# Mutating a nanobody against a PH domain-containing protein

The target, a PH domain-containing protein from Euteleostomi: MPYLDRQNRVCGFLDIEEKEGSNRFQRRYFILDTQGNTLLWYMDNPQNLPSGANAVGSLQLTYISKVSEATGKQKPKTEFCFVINAVSRRYFLQANDAADLRDWVIALNKATKITVSTPTHVASNQLLHSDI

The starting nanobody, numbered sequentially along its chain: QVKLEESGGGSVQAGGSLRLSCAASGHISSNYIMGWFRQVPGKEREGVARINSKDGSTWYADSVRDRFTISQDNAKNTVYLQMNSLKLEDTAIYYCTLVNPDEPPPNSGEFVWGQGTQVTVSS

Folding the sequences together gives this model.
């Protein structure tokens, strides 16, 4: 499951497709910086990187149009995969398990305010206790 | 196909106001997000504001918060961007966008873009 760091940013490792269609995935440390309006990813947790190391990728949250679980028609065929539709490409990511997948998709949709239709599992969370 | 038509751009002195409009037409589902990006030539587009058609929730870039207001008229599938207290750095081409996250492929999650309207702020 992703963490909240001391700055209330959602963080954790995900596997990301190198480029759309490559079917080659790389482990990256992701930071969802809602305050900075950016999804960032690094080679490792920045604490394990040289001081001043830059993110190896970034995506402005306003460039995201949809975050959803990937279907079996889409590559890759791995479990716990989701897709971020963005202005320039689709990003395919693999979470560690079903709960991790759900939590990342919920967090990204909440941060982007893109989704106007709530998946069933998000609606259940809203009835019990929604993450704000 | 969905088409977007922007209007309301122009020139204004710093501290002034403009109101942009964007009308969407064509095959539009009931569930969409409209908004504005802007681009200074030679730079990447940046998000400015957007509004969710279903619940009216809004998002604003920090650089425009408290100065710009996005609003909607769902009966006309139209959004407005009221831009107050304009600054020199607000000079850009403003693009209207629409996203329909619930549309099935191939339109699922695609941005629709307007042609853009120039906003020029002078001292």
């Amino acid at each position: 499951m992703p963490y909240l760091d001391r700055q209330n940013r959602v963080c954790g490792f995900l596997d990301i497709e190198e480029k759309e269609g490559s079917n080659r995935f790389q482990r990256r440390y992701f930071i969802l910086d809602t305050q900075g309006n950016t999804l960032l990813w690094y080679m490792d947790n920045p604490q394990n990187l040289p001081s001043g190391a830059n993110a190896v990728g970034s995506l402005q949250l306003t460039y995201i149009s949809k975050v959803s679980e990937a279907t079996g028609k889409q590559k890759p065929k791995t479990e716990f995969c989701f897709v971020i539709n963005a202005v320039s490409r689709r990003y395919f990511l693999q979470a560690n398990d079903a709960a991790d997948l759900r939590d990342w998709v919920i967090a990204l949709n909440k941060a982007t305010k893109i989704t106007v239709s709530t998946p069933t599992h998000v609606a259940s969370n809203q009835l019990l206790h929604s993450d704000i | 196909q969905v088409k977007l038509e922007e209007s309301g751009g122009g020139s204004v002195q710093a501290g002034g106001s403009l109101r942009l409009s964007c009308a969407a037409s064509g095959h539009i589902s009931s569930n969409y997000i409209m908004g504005w990006f802007r681009q200074v030539p030679g730079k990447e587009r940046e998000g400015v504001a957007r509004i969710n058609s279903k619940d009216g929730s809004t998002w604003y870039a920090d650089s425009v918060r408290d100065r710009f207001t996005i609003s909607q008229d769902n009966a006309k599938n139209t959004v407005y961007l009221q831009m107050n207290s304009l600054k020199l750095e607000d000079t850009a081409i403003y693009y209207c966008t629409l996203v329909n996250p619930d549309e099935p492929p191939p339109n699922s999650g695609e941005f629709v873009w307007g042609q853009g309207t120039q906003v020029t702020v002078s001292s």

All structures and binding effects described here were computed, not measured.

## CDR2, CDR3 and the surface around target Tyr63

The first mutant, Asn52His/Phe111Thr, had weaker predicted binding than the starting design. Binder Asn52 in CDR2 had only grazed target Lys113 and Thr115, whereas Phe111 in CDR3 had packed against target Tyr63, Ser65 and Val87. The mutant could not be placed reliably on the target. Losing the aromatic ring is a plausible cause, since threonine covers much less surface.

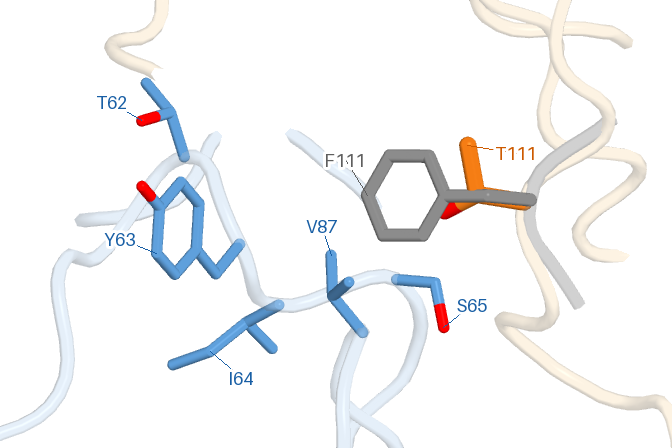
Phe111Thr overlaid on the earlier pose near target Tyr63, Ser65 and Val87, with the old side chain gray, the new one orange and target residues blue. Here and below, any dashes link polar atoms that lie close in one sampled model; the text follows the consensus of the predictions, so the two can differ.

Arg50Ile/Phe111Glu was also predicted to be damaging, and its pose was uncertain. Binder Arg50 in CDR2 had rested on target Thr62 and hydrogen-bonded to the backbone of target Thr112, a bond that an isoleucine side chain cannot make. Glutamate at 111 would bring a charge to a largely nonpolar patch. Either change could have been costly.

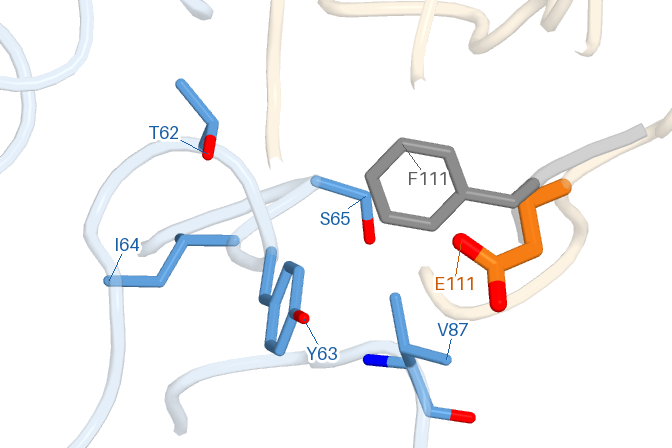
Phe111Glu overlaid on the earlier pose, beside target Tyr63, Ser65 and Val87.

With Val99Ile/Pro104Lys, both in CDR3, predicted binding was much stronger. Ile99 packed on target Ser65 as valine had, perhaps filling the space better with its extra carbon. Neither proline nor lysine at 104 made lasting contact. Elsewhere, binder Arg50 gained a hydrogen bond to the backbone of target Thr62, while binder Pro101 lost its backbone bond to target Lys66. These small shifts do not clearly explain so large a gain. The mutant became the best design so far.

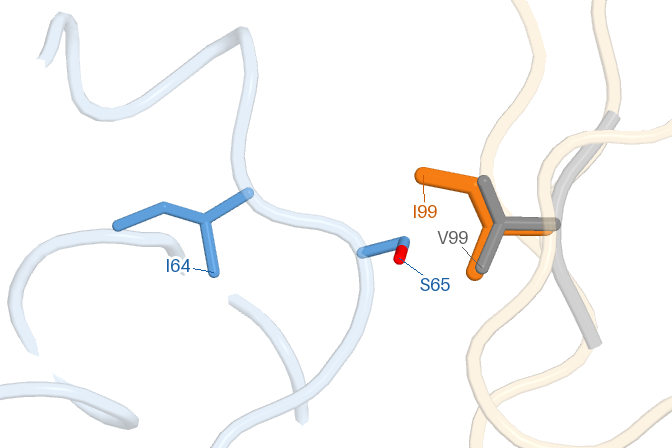
Val99Ile beside target Ile64 and Ser65.

## Facing target Thr62 and the Ser65 strand

Trp59Tyr/Gly109Arg was predicted to be severely damaging. Binder Trp59 in CDR2 had lain against target Asn37 and Thr62, and the backbone of Gly109 in CDR3 had hydrogen-bonded to target Ser65. No dependable pose emerged. Glycine lets a loop approach a strand closely, so a long arginine may have obstructed that approach, although the smaller ring at 59 could also have mattered.

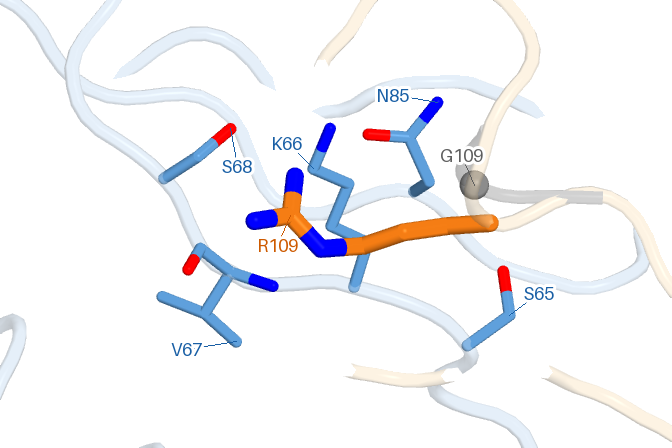
Gly109Arg overlaid on the earlier pose, near target Ser65, Lys66 and Asn85.

Predicted binding was far weaker for Glu110Thr/Phe111Tyr, too. Binder Glu110 had only brushed target Ser65, but Phe111 had been nestled among target Tyr63, Ile64, Ser65 and Val87. The mutant's placement was unclear. Tyrosine adds just a hydroxyl, yet a snug site may offer that group neither room nor a bonding partner.

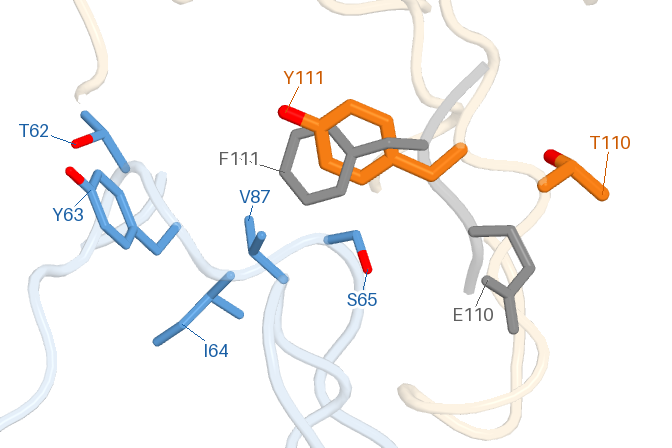
Glu110Thr/Phe111Tyr overlaid on the earlier pose, with target Tyr63, Ile64, Ser65 and Val87.

Glu110Ser/Phe111Tyr likewise gave much weaker predicted binding and no trustworthy pose. A smaller neighbor thus did not rescue the tyrosine. Both this mutant and the previous one also removed the charge at binder position 110, so the ring's hydroxyl could not be blamed alone.

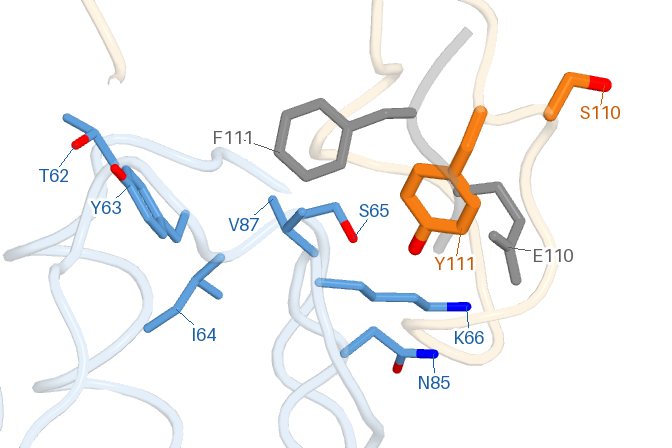
Glu110Ser/Phe111Tyr overlaid on the earlier pose, near target Tyr63, Ser65, Lys66 and Val87.

## Around target Lys113 and Lys66

Ser57Asp/Pro105Asn was predicted to be highly advantageous. In CDR2, Ser57 had hardly reached target Lys113, whereas Asp57 formed a salt bridge with it. Position 105 in CDR3 had no steady contact before or after. The new charge pair is the likeliest explanation, though replacing a proline may also have relaxed CDR3. The gain came despite lost hydrogen bonds from binder Arg50 to the backbone of target Thr62 and from binder Ser108 to target Lys66. Both mutations were carried forward.

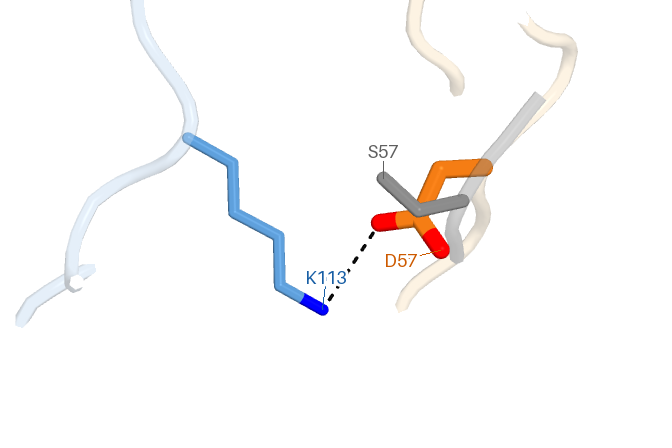
Ser57Asp beside target Lys113.

Trp59Ile/Ser108Thr was predicted to be tolerated, with essentially no change in binding. Binder Trp59 had by then packed only on target Thr62, while the compact, branched Ile59 also met target Asn37, Thr112 and Lys113. Thr108 in CDR3 leaned on target Lys66, which serine had scarcely touched. Binder Arg50 regained its bond to target Thr62, binder Asn31 reached target Thr115, and binder Arg45 replaced Gly47 as the backbone partner of target Tyr63. The broader contact brought no net benefit, and neither mutation was kept.

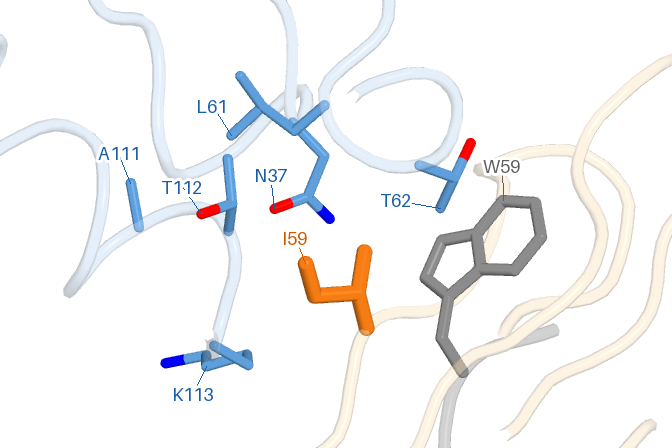
Trp59Ile among target Asn37, Thr62, Thr112 and Lys113.

For Ser108Thr/Glu110Leu, predicted binding was far weaker than for the best design so far, and the pose was unresolved. The original residues had only skimmed target Lys66 and Ser65, respectively. Because Thr108 had been tolerated in the previous mutant, suspicion falls on Leu110. The glutamate may support the loop's shape or complement nearby positive charge, but its direct contacts do not account for the loss.

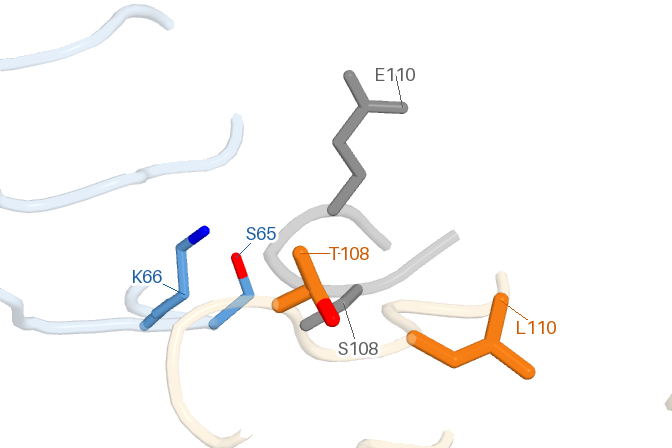
Ser108Thr/Glu110Leu with target Ser65 and Lys66.

## The target's Ile114 loop and Ser65 strand

Ile33Tyr/Gly109Tyr was predicted to be very damaging. Binder Ile33 in CDR1 had made a hydrophobic contact with target Ile114, and the Gly109 backbone had bonded to target Ser65 and Asn85. With large rings at both positions, no convincing pose remained. Crowding at either site is a reasonable inference.

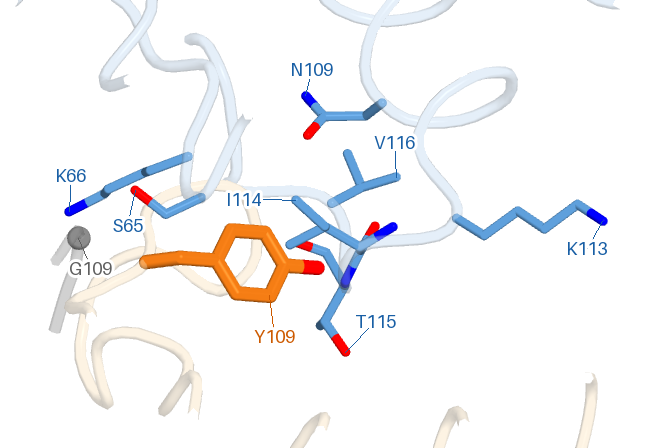
Gly109Tyr overlaid on the earlier pose, with target Ser65, Lys66, Lys113 and Ile114.

Asp57Thr/Phe111Tyr gave much weaker predicted binding, this time in a different pose. Binder position 57 lost its salt bridge to target Lys113; the threonine instead hydrogen-bonded to target Ser65 and packed on target Lys66 and Asn85. Tyr111 left the phenylalanine's site and lay against target Thr62. Disturbing two apparent anchors probably displaced the nanobody, and the new contacts did not compensate.

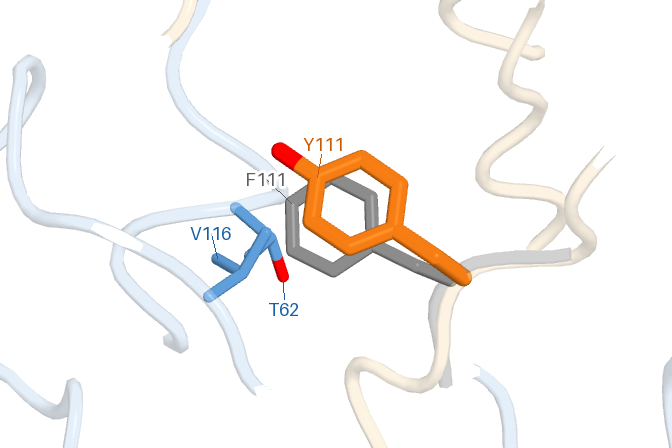
Phe111Tyr with target Thr62 and Val116, with the old binder overlaid on the new pose.

Predicted binding was also far weaker with Ile99Asp/Pro101Thr, which could not be positioned with confidence. These CDR3 residues had packed on target Ser65 and Thr115, respectively. Aspartate is costly to bury without a compensating partner, so it may have been a poor substitute for isoleucine. Threonine would also have removed the proline's restraint on the loop.

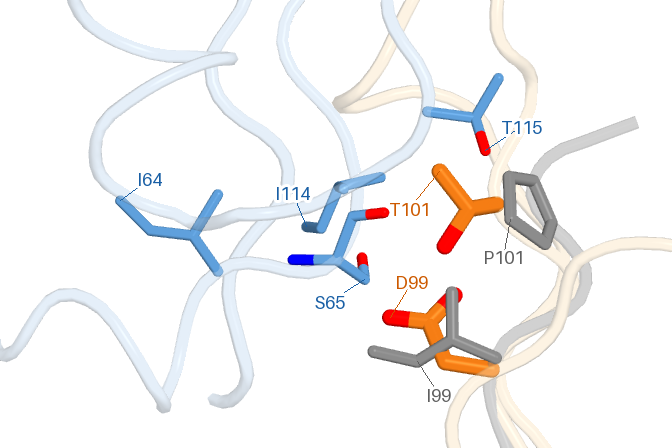
Ile99Asp/Pro101Thr overlaid on the earlier pose, near target Ile64, Ser65, Ile114 and Thr115.

Ile99Trp/Gly109Asn was predicted to be strongly damaging and left the binding geometry in doubt. Both original residues had met target Ser65, Ile99 through packing and Gly109 through its backbone. Tryptophan may be too bulky for a space that suited valine and isoleucine, and even asparagine may crowd the glycine's position.

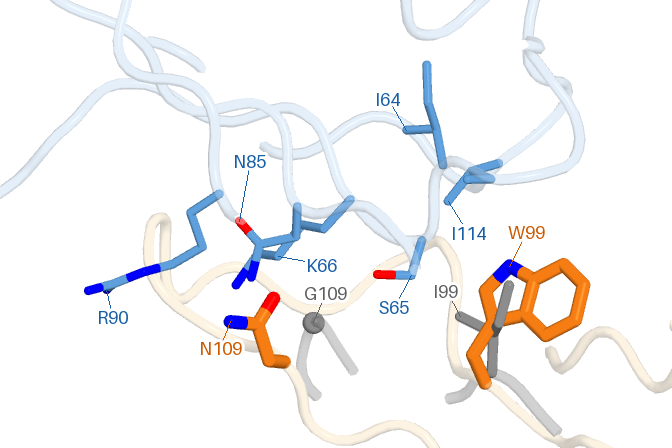
Ile99Trp/Gly109Asn overlaid on the earlier pose, near target Ser65, Lys66, Asn85 and Ile114.

## From target Thr112 to Val87

Trp59Ile/Pro101Ile was predicted to be advantageous. Binder Ile59 again extended the contact from target Thr62 to target Asn37, Thr112 and Lys113. Ile101 packed on target Ile114, a more hydrophobic partner than the Thr115 that proline had touched. Binder Arg50 gained hydrogen bonds to the backbone of target Thr62 and Ile64, and Arg45 again took over from Gly47 at target Tyr63. Since Trp59Ile had brought no gain alongside Ser108Thr, Ile101 may have made the difference, but it was never tested alone. This became the best design so far.

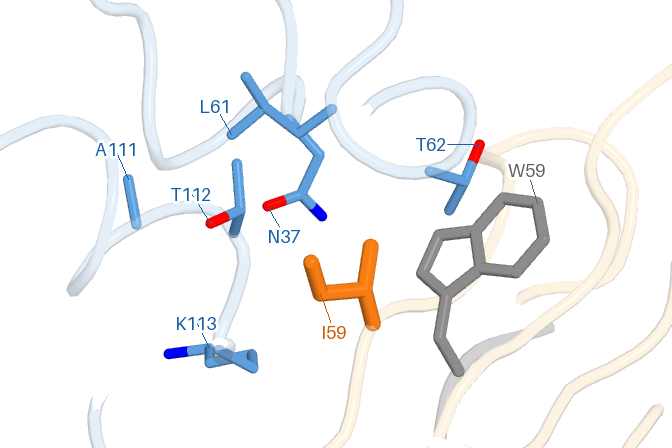
Trp59Ile beside target Asn37, Thr62, Thr112 and Lys113.

With Asp57Ser/Phe111Leu, predicted binding was much weaker and no reliable pose was found. Binder Asp57 had packed and formed a salt bridge with target Lys113 while hydrogen-bonding to target Ser117. Serine lacks that charge, and leucine, though hydrophobic, lacks the flat ring that had fitted against target Tyr63, Ile64, Ser65 and Val87. Both losses may have contributed, and the mutant was dropped.

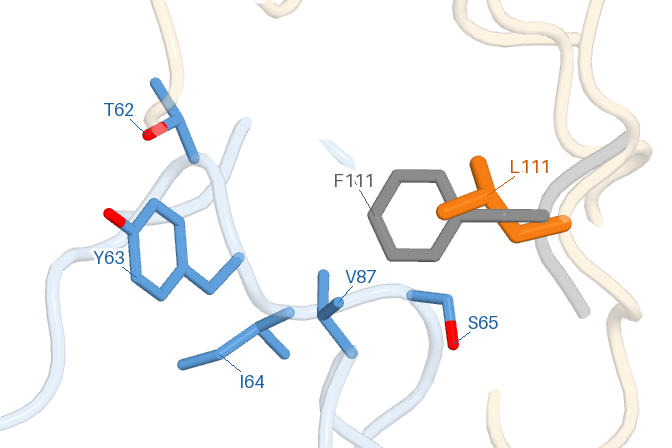
Phe111Leu overlaid on the earlier pose, among target Tyr63, Ile64, Ser65 and Val87.

## The whole interface

The best design overall carried Ser57Asp/Trp59Ile/Val99Ile/Pro101Ile/Pro104Lys/Pro105Asn. Its interface was modelled with confidence, and its predicted binding was far stronger than that of the starting design.

Its sequence: QVKLEESGGGSVQAGGSLRLSCAASGHISSNYIMGWFRQVPGKEREGVARINSKDGDTIYADSVRDRFTISQDNAKNTVYLQMNSLKLEDTAIYYCTLINIDEKNPNSGEFVWGQGTQVTVSS

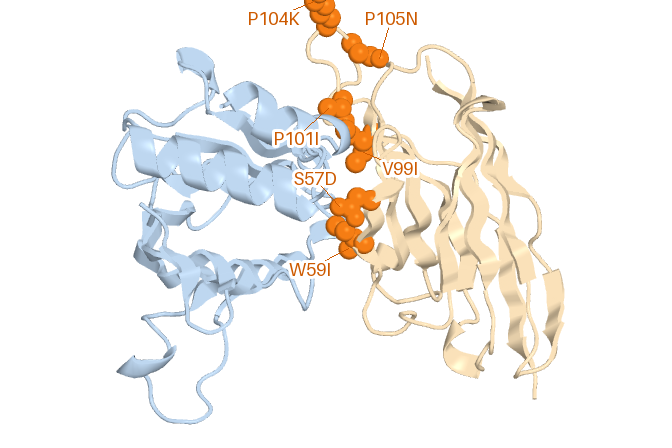
The final complex, with the target pale blue, the binder pale orange and side chains that differ from the start as orange spheres.

The predictions favor a binder that covers the target's Tyr63–Val87 patch with aromatic side chains: Phe111, supported by framework Phe37 and Trp113. Next to it, target Ser65 suits a medium aliphatic residue such as Ile99 and a close backbone approach from Gly109, while target Lys66 pairs with binder Glu103.

Along the target's Lys113 loop, they favor an acidic residue at binder position 57, with Ile33 and Ile101 against target Ile114. Binder Ile59 fits between target Asn37, Thr62, Thr112 and Lys113, and binder Arg50 supplies hydrogen bonds to the backbone of target Thr62, Ile64 and Thr112.

The predictions argue against replacing binder Phe111, even with tyrosine or leucine, adding a side chain at 109, putting aspartate or tryptophan at 99, or removing the negative charge at 57 or 110. All of these changes were made in pairs, so each warning about a single position remains an inference.